Shaping a minibinder against a DUF2004 domain-containing protein

A surface that mixes charged, polar and hydrophobic groups poses a chemical problem: a binder must cover the nonpolar parts without leaving the polar ones stripped of water and unpaired. The target here, a DUF2004 domain-containing protein from the Terrabacteria group, presents such a site, with acidic, aliphatic and aromatic side chains spread over loops and helices.

The target sequence is: MVIIKIYSQDIYVAAEISVKYADAIAKTLGLTKEDVFLLGSDGALIAEGVDQVSWFTYLEVTIPANLKHKQDALSKTLLEIFNNYGVHLMIKYDYVTKDNIVKILNPDFKVFNETMVEVLPTGNYYDEDDVDWDDDWDEDEDKDD

The starting design, a helical minibinder of 78 residues, is: SLPPETEEDLEAQLARIIKTLKAELAALKEYMDELLKEAEAAGDEEEVEKIREREATIRFLMIRYAVKKMAKAIRDYQ

The two are predicted to dock like this:
């Protein structure tokens, strides 16, 4: 099991990494992608009064203590991945044993993945009343904020 | 930052967010332009394309964060 807490980065990045790069992370540790857990955060690294969000990512990475010898390879893999989304990377490692972490899954309820999530049908957004007037308002809505 | 109490506070906070974003985007562009210059001099078209995609991605994320901050300031004022 590997846990990666992602700070100072958009939570969308955690979602994308879970799909695109979870296998690469798991392979580096000799694990499977089901052992990779990503936690997104609204936290920001702040320096000199400036939020460093996006370009300075901070990771807290928890790995099994018996995999500590793979830490340098994992750091390289994470740098290659996170370079797609930022400029600087800082990683703090934590180590756990089986006595410090327990995973209990409910056998009657599956962990959702993309293929189980209901997909929005394209083109189902037509209005409800069909009255004969002009609905060409999209530019105005984009300018509100 | 602290919730805005007046329209003037809100306007000042939004202006600061936009000003900071513009400075950050300019710094990003300067950094990426140096990387592009090196890749172009090497004739590495694959690396040029990777750098352009990387810049577009980071730029999008920086803008998205700034929009989130502005939206929060507006909500906190209400």
């Amino acid at each position: 099991m590997v846990i990666i807490k992602i700070y100072s980065q958009d939570i969308y990045v955690a979602a994308e990494i879970s799909v695109k790069y979870a296998d690469a992370i798991a392979k580096t540790l000799g694990l499977t992608k089901e052992d990779v857990f990503l936690l997104g955060s609204d936290g920001a690294l702040i320096a000199e009064g400036v939020d460093q969000v996006s370009w300075f990512t901070y990771l807290e990475v928890t790995i099994p203590a018996n995999l500590k010898h793979k830490q340098d390879a994992l750091s390289k893999t994470l740098l290659e991945i996170f370079n797609n989304y930022g400029v600087h990377l800082m990683i703090k490692y934590d180590y756990v044993t089986k006595d410090n972490i327990v995973k209990i899954l409910n056998p009657d309820f599956k962990v959702f993945n993309e293929t189980m999530v209901e997909v929005l049908p394209t083109g189902n957004y037509y209005d409800e009343d069909d009255v004969d007037w002009d609905d060409d308002w999209d530019e105005d809505e984009d300018k509100d904020d | 930052s602290l919730p805005p109490e007046t329209e003037e506070d809100l306007e000042a906070q939004l202006a600061r967010i936009i000003k900071t974003l513009k400075a950050e985007l300019a710094a990003l562009k300067e950094y990426m332009d140096e990387l592009l210059k090196e890749a172009e001099a090497a004739g590495d078209e694959e690396e040029v394309e990777k750098i352009r995609e990387r810049e577009a991605t980071i730029r999008f994320l920086m803008i998205r964060y700034a929009v989130k901050k502005m939206a929060k300031a507006i909500r906190d004022y209400q």

All structures and effects on binding described here are computed predictions, and none comes from an experiment. Each step applies mutations to the reference, the best binder so far, which is initially the starting design.

The first step combines R54L, Y65F and I74F. In the binder's second helix, Arg54 hydrogen-bonds to the backbone of target Asn83 and Gly86, Tyr65 hydrogen-bonds to target Asp51 and lies against target Val53, and Ile74 makes no lasting contact. The variant is a far poorer predicted binder and cannot be placed reliably on the target. The lost hydrogen-bonding groups are a plausible cause, although the mutations cannot be judged separately.

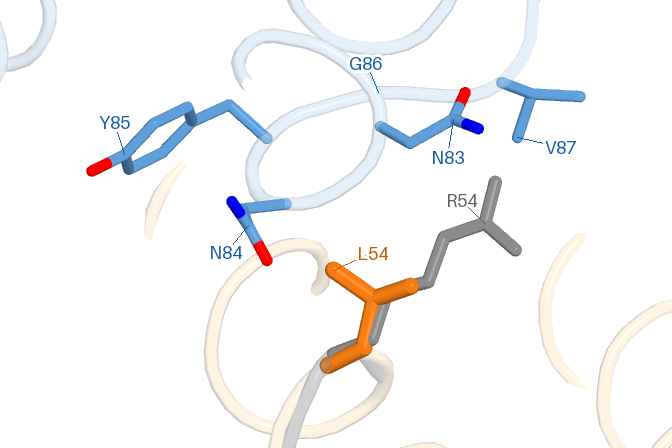
R54L overlaid on the reference pose near target Asn83 to Val87, with the old side chain in gray, the new one in orange and target residues in blue. Only one of the repeated predictions is pictured each time, with dashes for its possible hydrogen bonds; the discussion ignores those that don't recur across predictions.

Next come R54V, L61G and Y65H. Besides altering binder Arg54 and Tyr65, these replace Leu61, which rests against target Asp10, Val13 and Tyr85 and has a backbone hydrogen bond with target Ser54. The combination is expected to reduce affinity. No dependable arrangement emerges; glycine may both empty a packing site and loosen the helix, but its share is unknown.

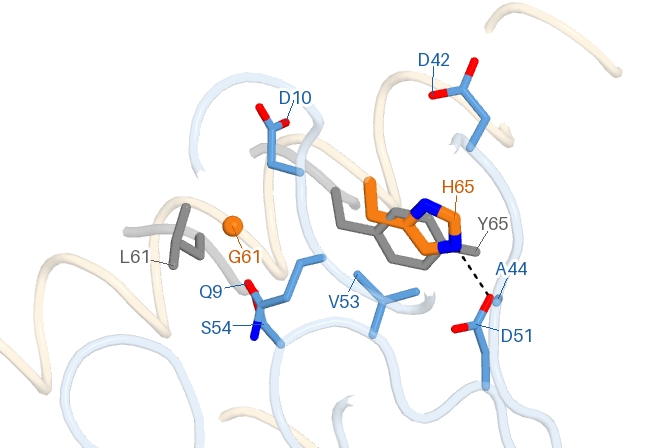
L61G and Y65H near target Asp10, Asp51, Val53 and Ser54.

The third step makes L28V, L61E and Y65L. Leu28, in the binder's first helix, only grazes target Trp55, whereas binder Leu61 and Tyr65 sit well within the interface. By the model, this variant is much less likely to bind. Its placement is uncertain, though a glutamate beside target Asp10 would plausibly be repelled.

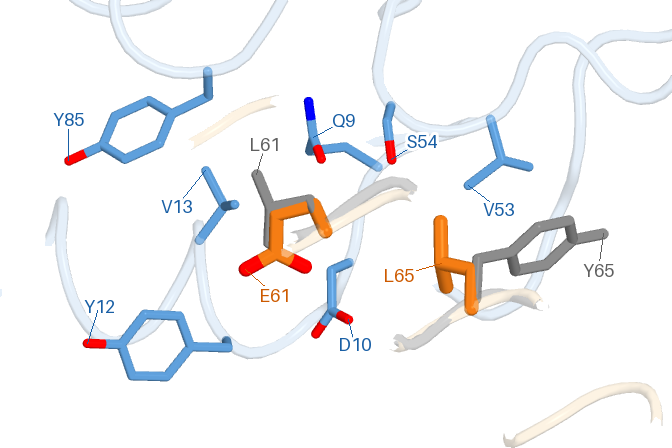
L61E and Y65L overlaid on the reference pose near target Asp10, Val13, Val53 and Tyr85.

L61K alone puts a positive charge where the binder's leucine meets target Asp10, Val13 and Tyr85. The design is predicted to bind far more weakly, and no convincing complex forms. Lysine could in principle pair with the aspartate, so the result suggests that hydrophobic packing against the valine and tyrosine matters more.

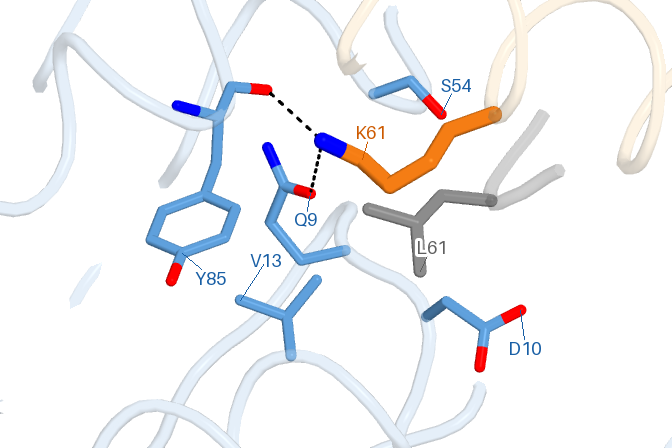
L61K near target Asp10, Val13, Ser54 and Tyr85.

E5K reverses the charge of a binder loop residue that has no persistent partner on the target. Predicted affinity is essentially unchanged, and the mutation is not kept. The binder shifts, but the lysine finds no partner either, which probably explains the indifference.

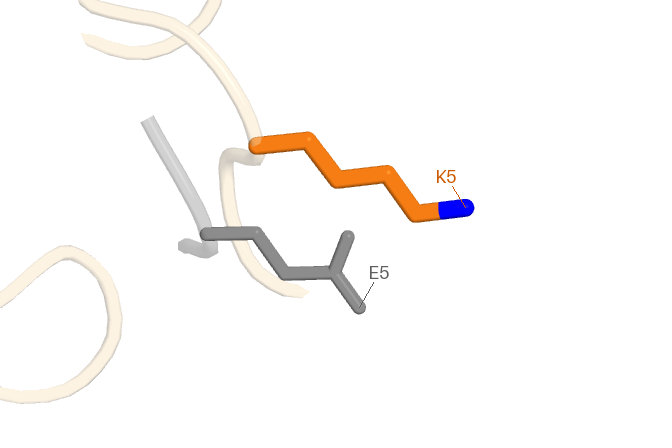
E5K, with no target residue near enough to draw.

The sixth step joins L28P, R54K and I58V. Binder Leu28 brushes target Trp55, Arg54 bonds to the target backbone, and binder Ile58 lies against target Tyr85 and Gly86. A large loss of affinity is expected. With no trustworthy complex to inspect, a helix disturbed by proline, the shorter reach of lysine and the smaller bulk of valine all remain possible causes.

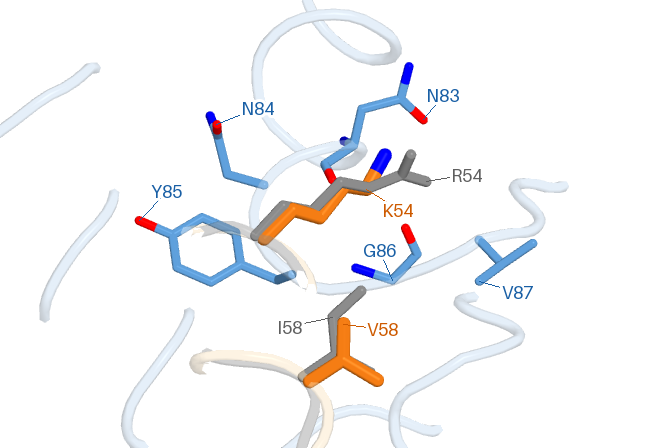
R54K and I58V overlaid on the reference pose near target Asn83, Tyr85 and Gly86.

R54M changes only the binder arginine that reaches the backbone of target Asn83 and Gly86. The result is a much poorer predicted binder, without a well-defined position on the target. Methionine is long and flexible but donates no side-chain hydrogen bonds, so arginine's charged tip appears to be what is missed.

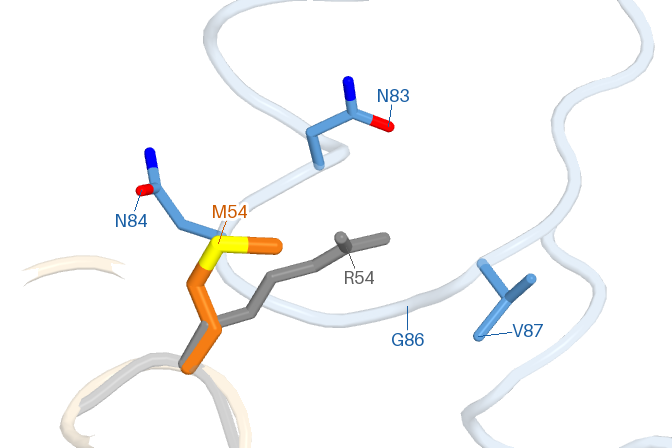
R54M overlaid on the reference pose near target Asn83, Asn84, Gly86 and Val87.

R54V, Y65G and K69L follow together. They replace that same arginine and the binder residues that engage target Asp51, Tyr65 by a hydrogen bond and Lys69 by a salt bridge. The variant is predicted to bind more weakly. Its contacts cannot be assigned, but none of the new side chains could reproduce those polar interactions.

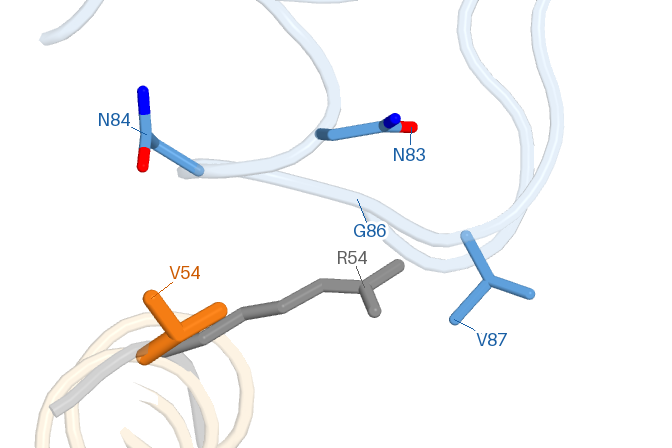
R54V near target Asn83, Asn84, Gly86 and Val87.

K37A shortens a lysine in the binder's first helix that has no regular contact with the target. The model finds binding about as likely as before, and the reference stands. Although the pose moves, the alanine also stays out of the interface, so this side chain seems to contribute little.

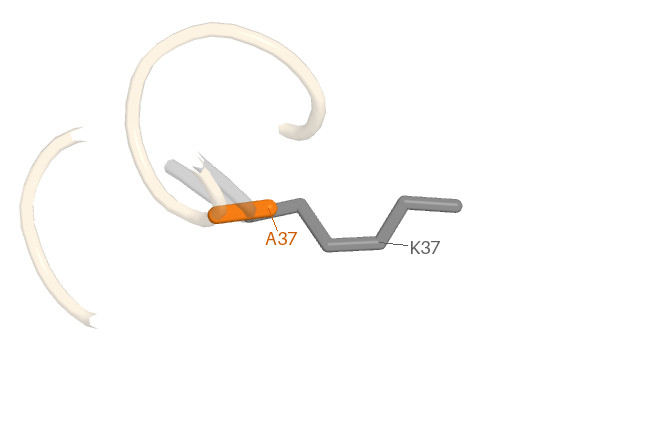
K37A, with no target residue within drawing distance.

The tenth step introduces Y31M, T57Y and L61H. Binder Tyr31 touches target Val87, while binder Thr57 and Leu61 both lean on target Tyr85. These mutations are expected to reduce affinity sharply, and the model settles on no reliable complex. Crowding by the new tyrosine or the polarity of histidine could be responsible.

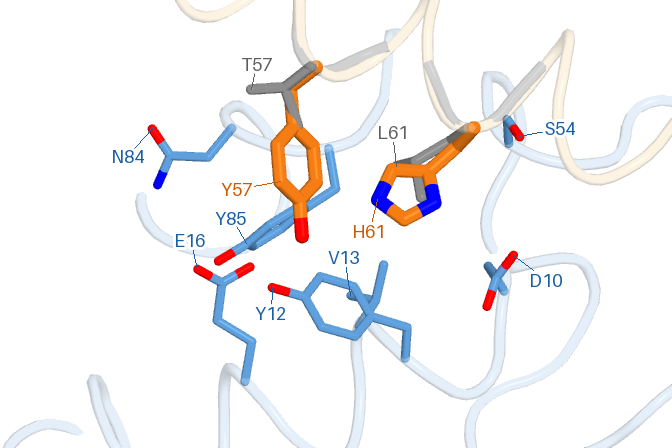
L61H and T57Y overlaid on the reference pose near target Asp10, Tyr12, Val13 and Tyr85.

L28Y, R54K and K69A alter, respectively, the light touch on target Trp55, the bonds to the backbone of target Asn83 and Gly86, and the salt bridge to target Asp51. Binding becomes far less likely, by the model, and the geometry is unresolved. Lysine may be a poor substitute for arginine, but the accompanying mutations prevent a firm conclusion.

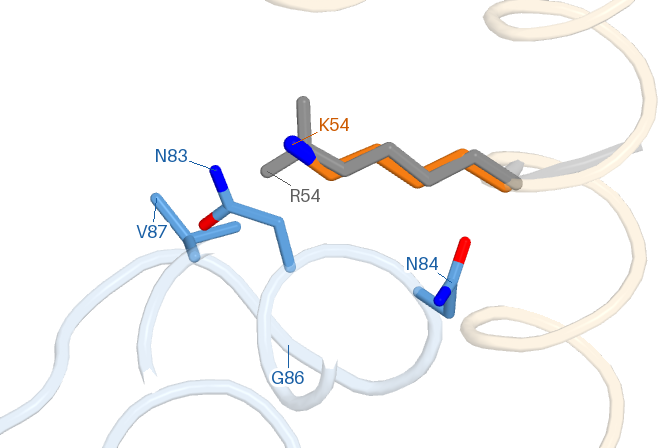
R54K overlaid on the reference pose beside target Asn83 and Gly86.

R54Y places an aromatic ring where the binder's arginine meets target Asn83 and Gly86. Much weaker binding is predicted, with no credible placement. Tyrosine can donate a hydrogen bond, but its rigid ring and hydroxyl probably cannot mimic a guanidinium group on a flexible chain.

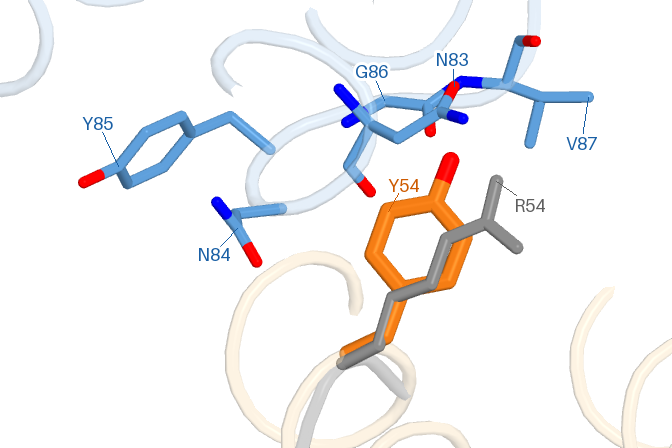
R54Y overlaid on the reference pose near target Asn83 to Val87.

E24Q converts an acid in the binder's first helix to its amide. The original glutamate only skims target Val50, Asp51 and Trp55. The variant is a better predicted binder and becomes the reference. Binder Gln24 now hydrogen-bonds to the backbone of target Asp51, and the likely advantage is that a donor replaces a negative charge near an acidic residue. As the pose shifts, binder Arg16 bonds to the backbone of target Gly49, and binder Ile58 and Met62 meet target Asn84 and Ser54, respectively. Binder Arg54 loses its bond to target Gly86.

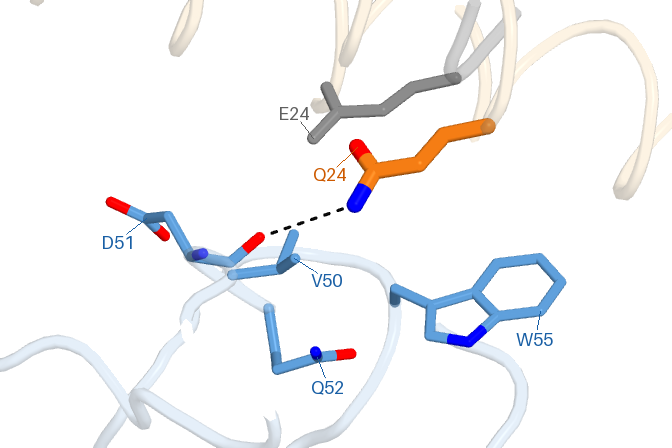
E24Q near target Val50, Asp51, Gln52 and Trp55.

On this new reference, Q24R, L61S and M62W replace the glutamine bonded to target Asp51, the leucine against target Val13 and Tyr85, and the methionine against target Ser54 and Trp55. Predicted affinity falls steeply. No reliable contacts can be read, but serine may underfill its site while arginine and tryptophan overfill theirs.

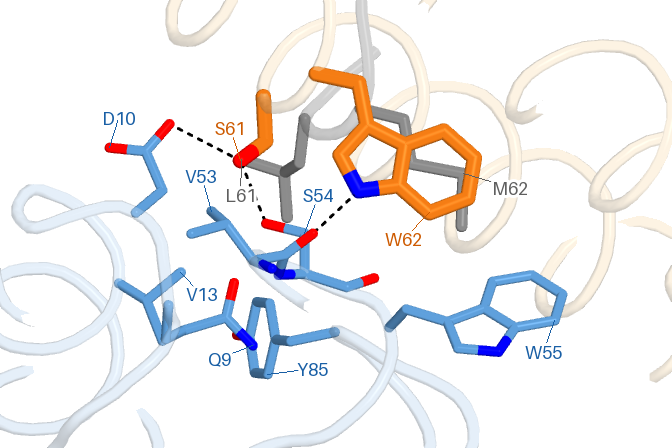
L61S and M62W near target Val13, Ser54, Trp55 and Tyr85.

The fifteenth step combines K19E and E34G in the binder's first helix with E49K in its second. None of the original residues contacts the target consistently. The design is predicted to bind much more tightly and becomes the reference, with E24Q retained. The new residues also lack lasting contacts, but the pose changes: binder Gln24 settles against target Val53 and Trp55, and binder Leu28 against the same tryptophan. Binder Arg16 releases target Gly49, and binder Arg54 and Ile58 leave target Asn84. The benefit seems indirect, and the contacts do not reveal which mutation causes it or how.

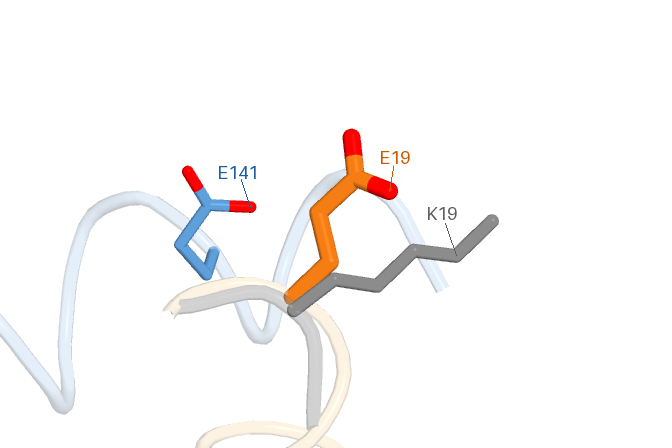
K19E near target Glu141, with the previous binder overlaid on the new pose.

K68Y replaces the binder lysine that forms a salt bridge with target Asp10. This mutation is expected to reduce affinity greatly. The tyrosine merely brushes target Asp42, and in the shifted pose binder Gln24 and Leu28 lose their packing on target Trp55. New contacts with target Asn84 and Ser54 apparently do not compensate, which suggests that the charge pair helps position the whole binder.

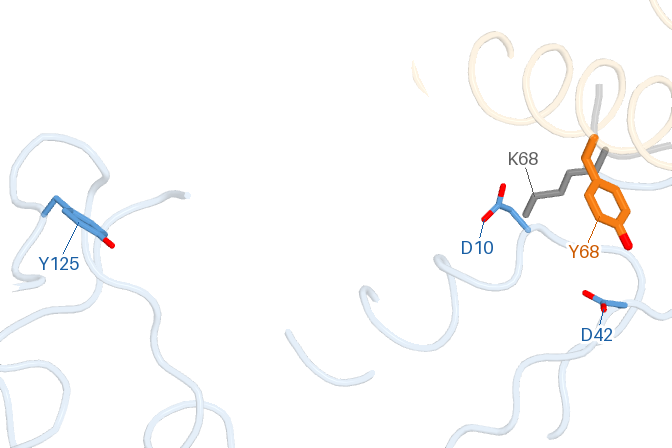
K68Y near target Asp10, Asp42 and Tyr125.

Q24M, R59K and R75E come next. Binder Gln24 bonds to the backbone of target Asp51 and touches target Val53 and Trp55, while neither arginine has a stable partner on the target. The variant is a far poorer predicted binder. Methionine lies against target Gln52 and Trp55 without the hydrogen bond. The binder regains contacts with target Gly49 and Asn84, but loses its Leu28 packing and its bonds to target Gly86 and Ser54. The missing amide is a reasonable suspect, though it is not tested alone.

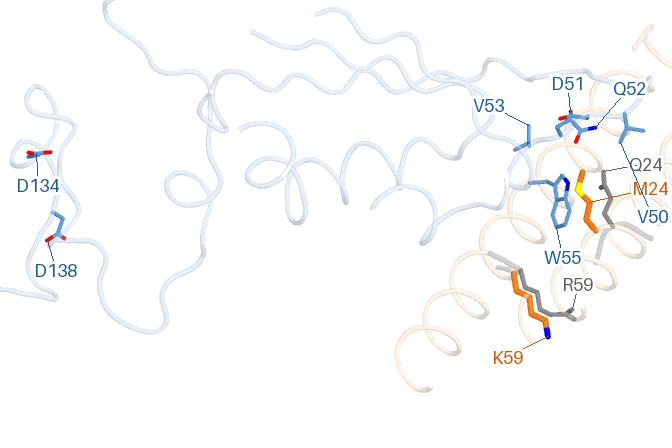
Q24M and R59K with target Val50 to Val53, Trp55, Asp134 and Asp138.

R54E reverses the charge of the binder arginine bonded to the backbone of target Asn83 and Gly86. The model makes this design much less likely to bind. Glutamate rests on target Asn84 without those bonds, and binder Gln24 slips off target Val53 and Trp55. As with the other replacements for this arginine, the side chain probably cannot supply the donor geometry that the target's backbone carbonyls require.

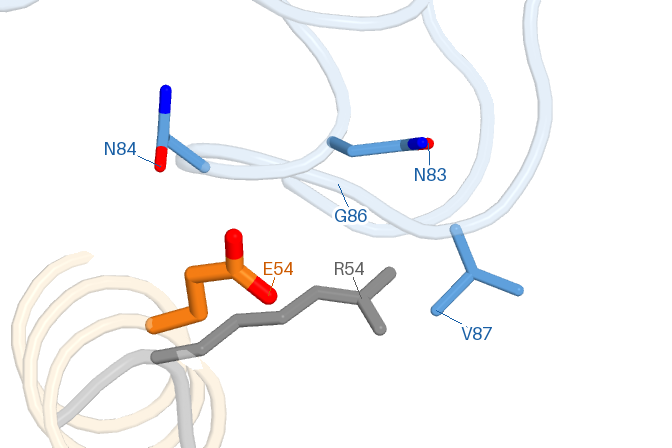
R54E near target Asn83, Asn84, Gly86 and Val87.

The best design overall comes from the fifteenth step and carries K19E, E24Q, E34G and E49K. It is a far better predicted binder than the start, and its interface is modelled with confidence.

Its sequence is: SLPPETEEDLEAQLARIIETLKAQLAALKEYMDGLLKEAEAAGDEEEVKKIREREATIRFLMIRYAVKKMAKAIRDYQ

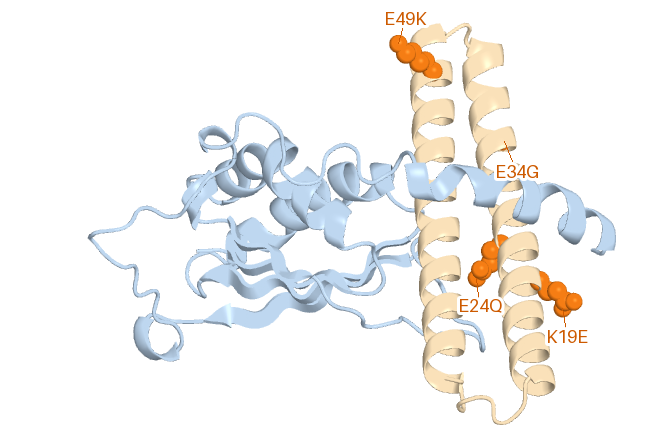
The whole final complex, with the target in pale blue, the binder in pale orange and the side chains that differ from the start as orange spheres.

The predictions favor a binder that combines hydrophobic packing with well-matched polar groups. Single mutations give the clearest evidence: arginine at binder position 54 for the backbone of target Asn83 and Gly86, leucine at 61 for target Val13 and Tyr85, lysine at 68 for target Asp10, and a neutral amide at 24 for the backbone of target Asp51.

Other roles rest on modelled contacts and, in some cases, combined mutations. Binder Tyr65 and Lys69 engage target Asp51, and binder Arg64 pairs with target Asp10. Binder Ala27, Leu28 and Met62 provide nonpolar cover for target Trp55, while binder Thr57 and Ile58 meet target Tyr85. The predictions argue against a charge at binder position 61, hydrophobic, aromatic or acidic replacements at 54, and giving up the salt bridge at 68. They also favor exploring positions outside the interface, where mutations can be neutral or, together, can improve how the binder sits.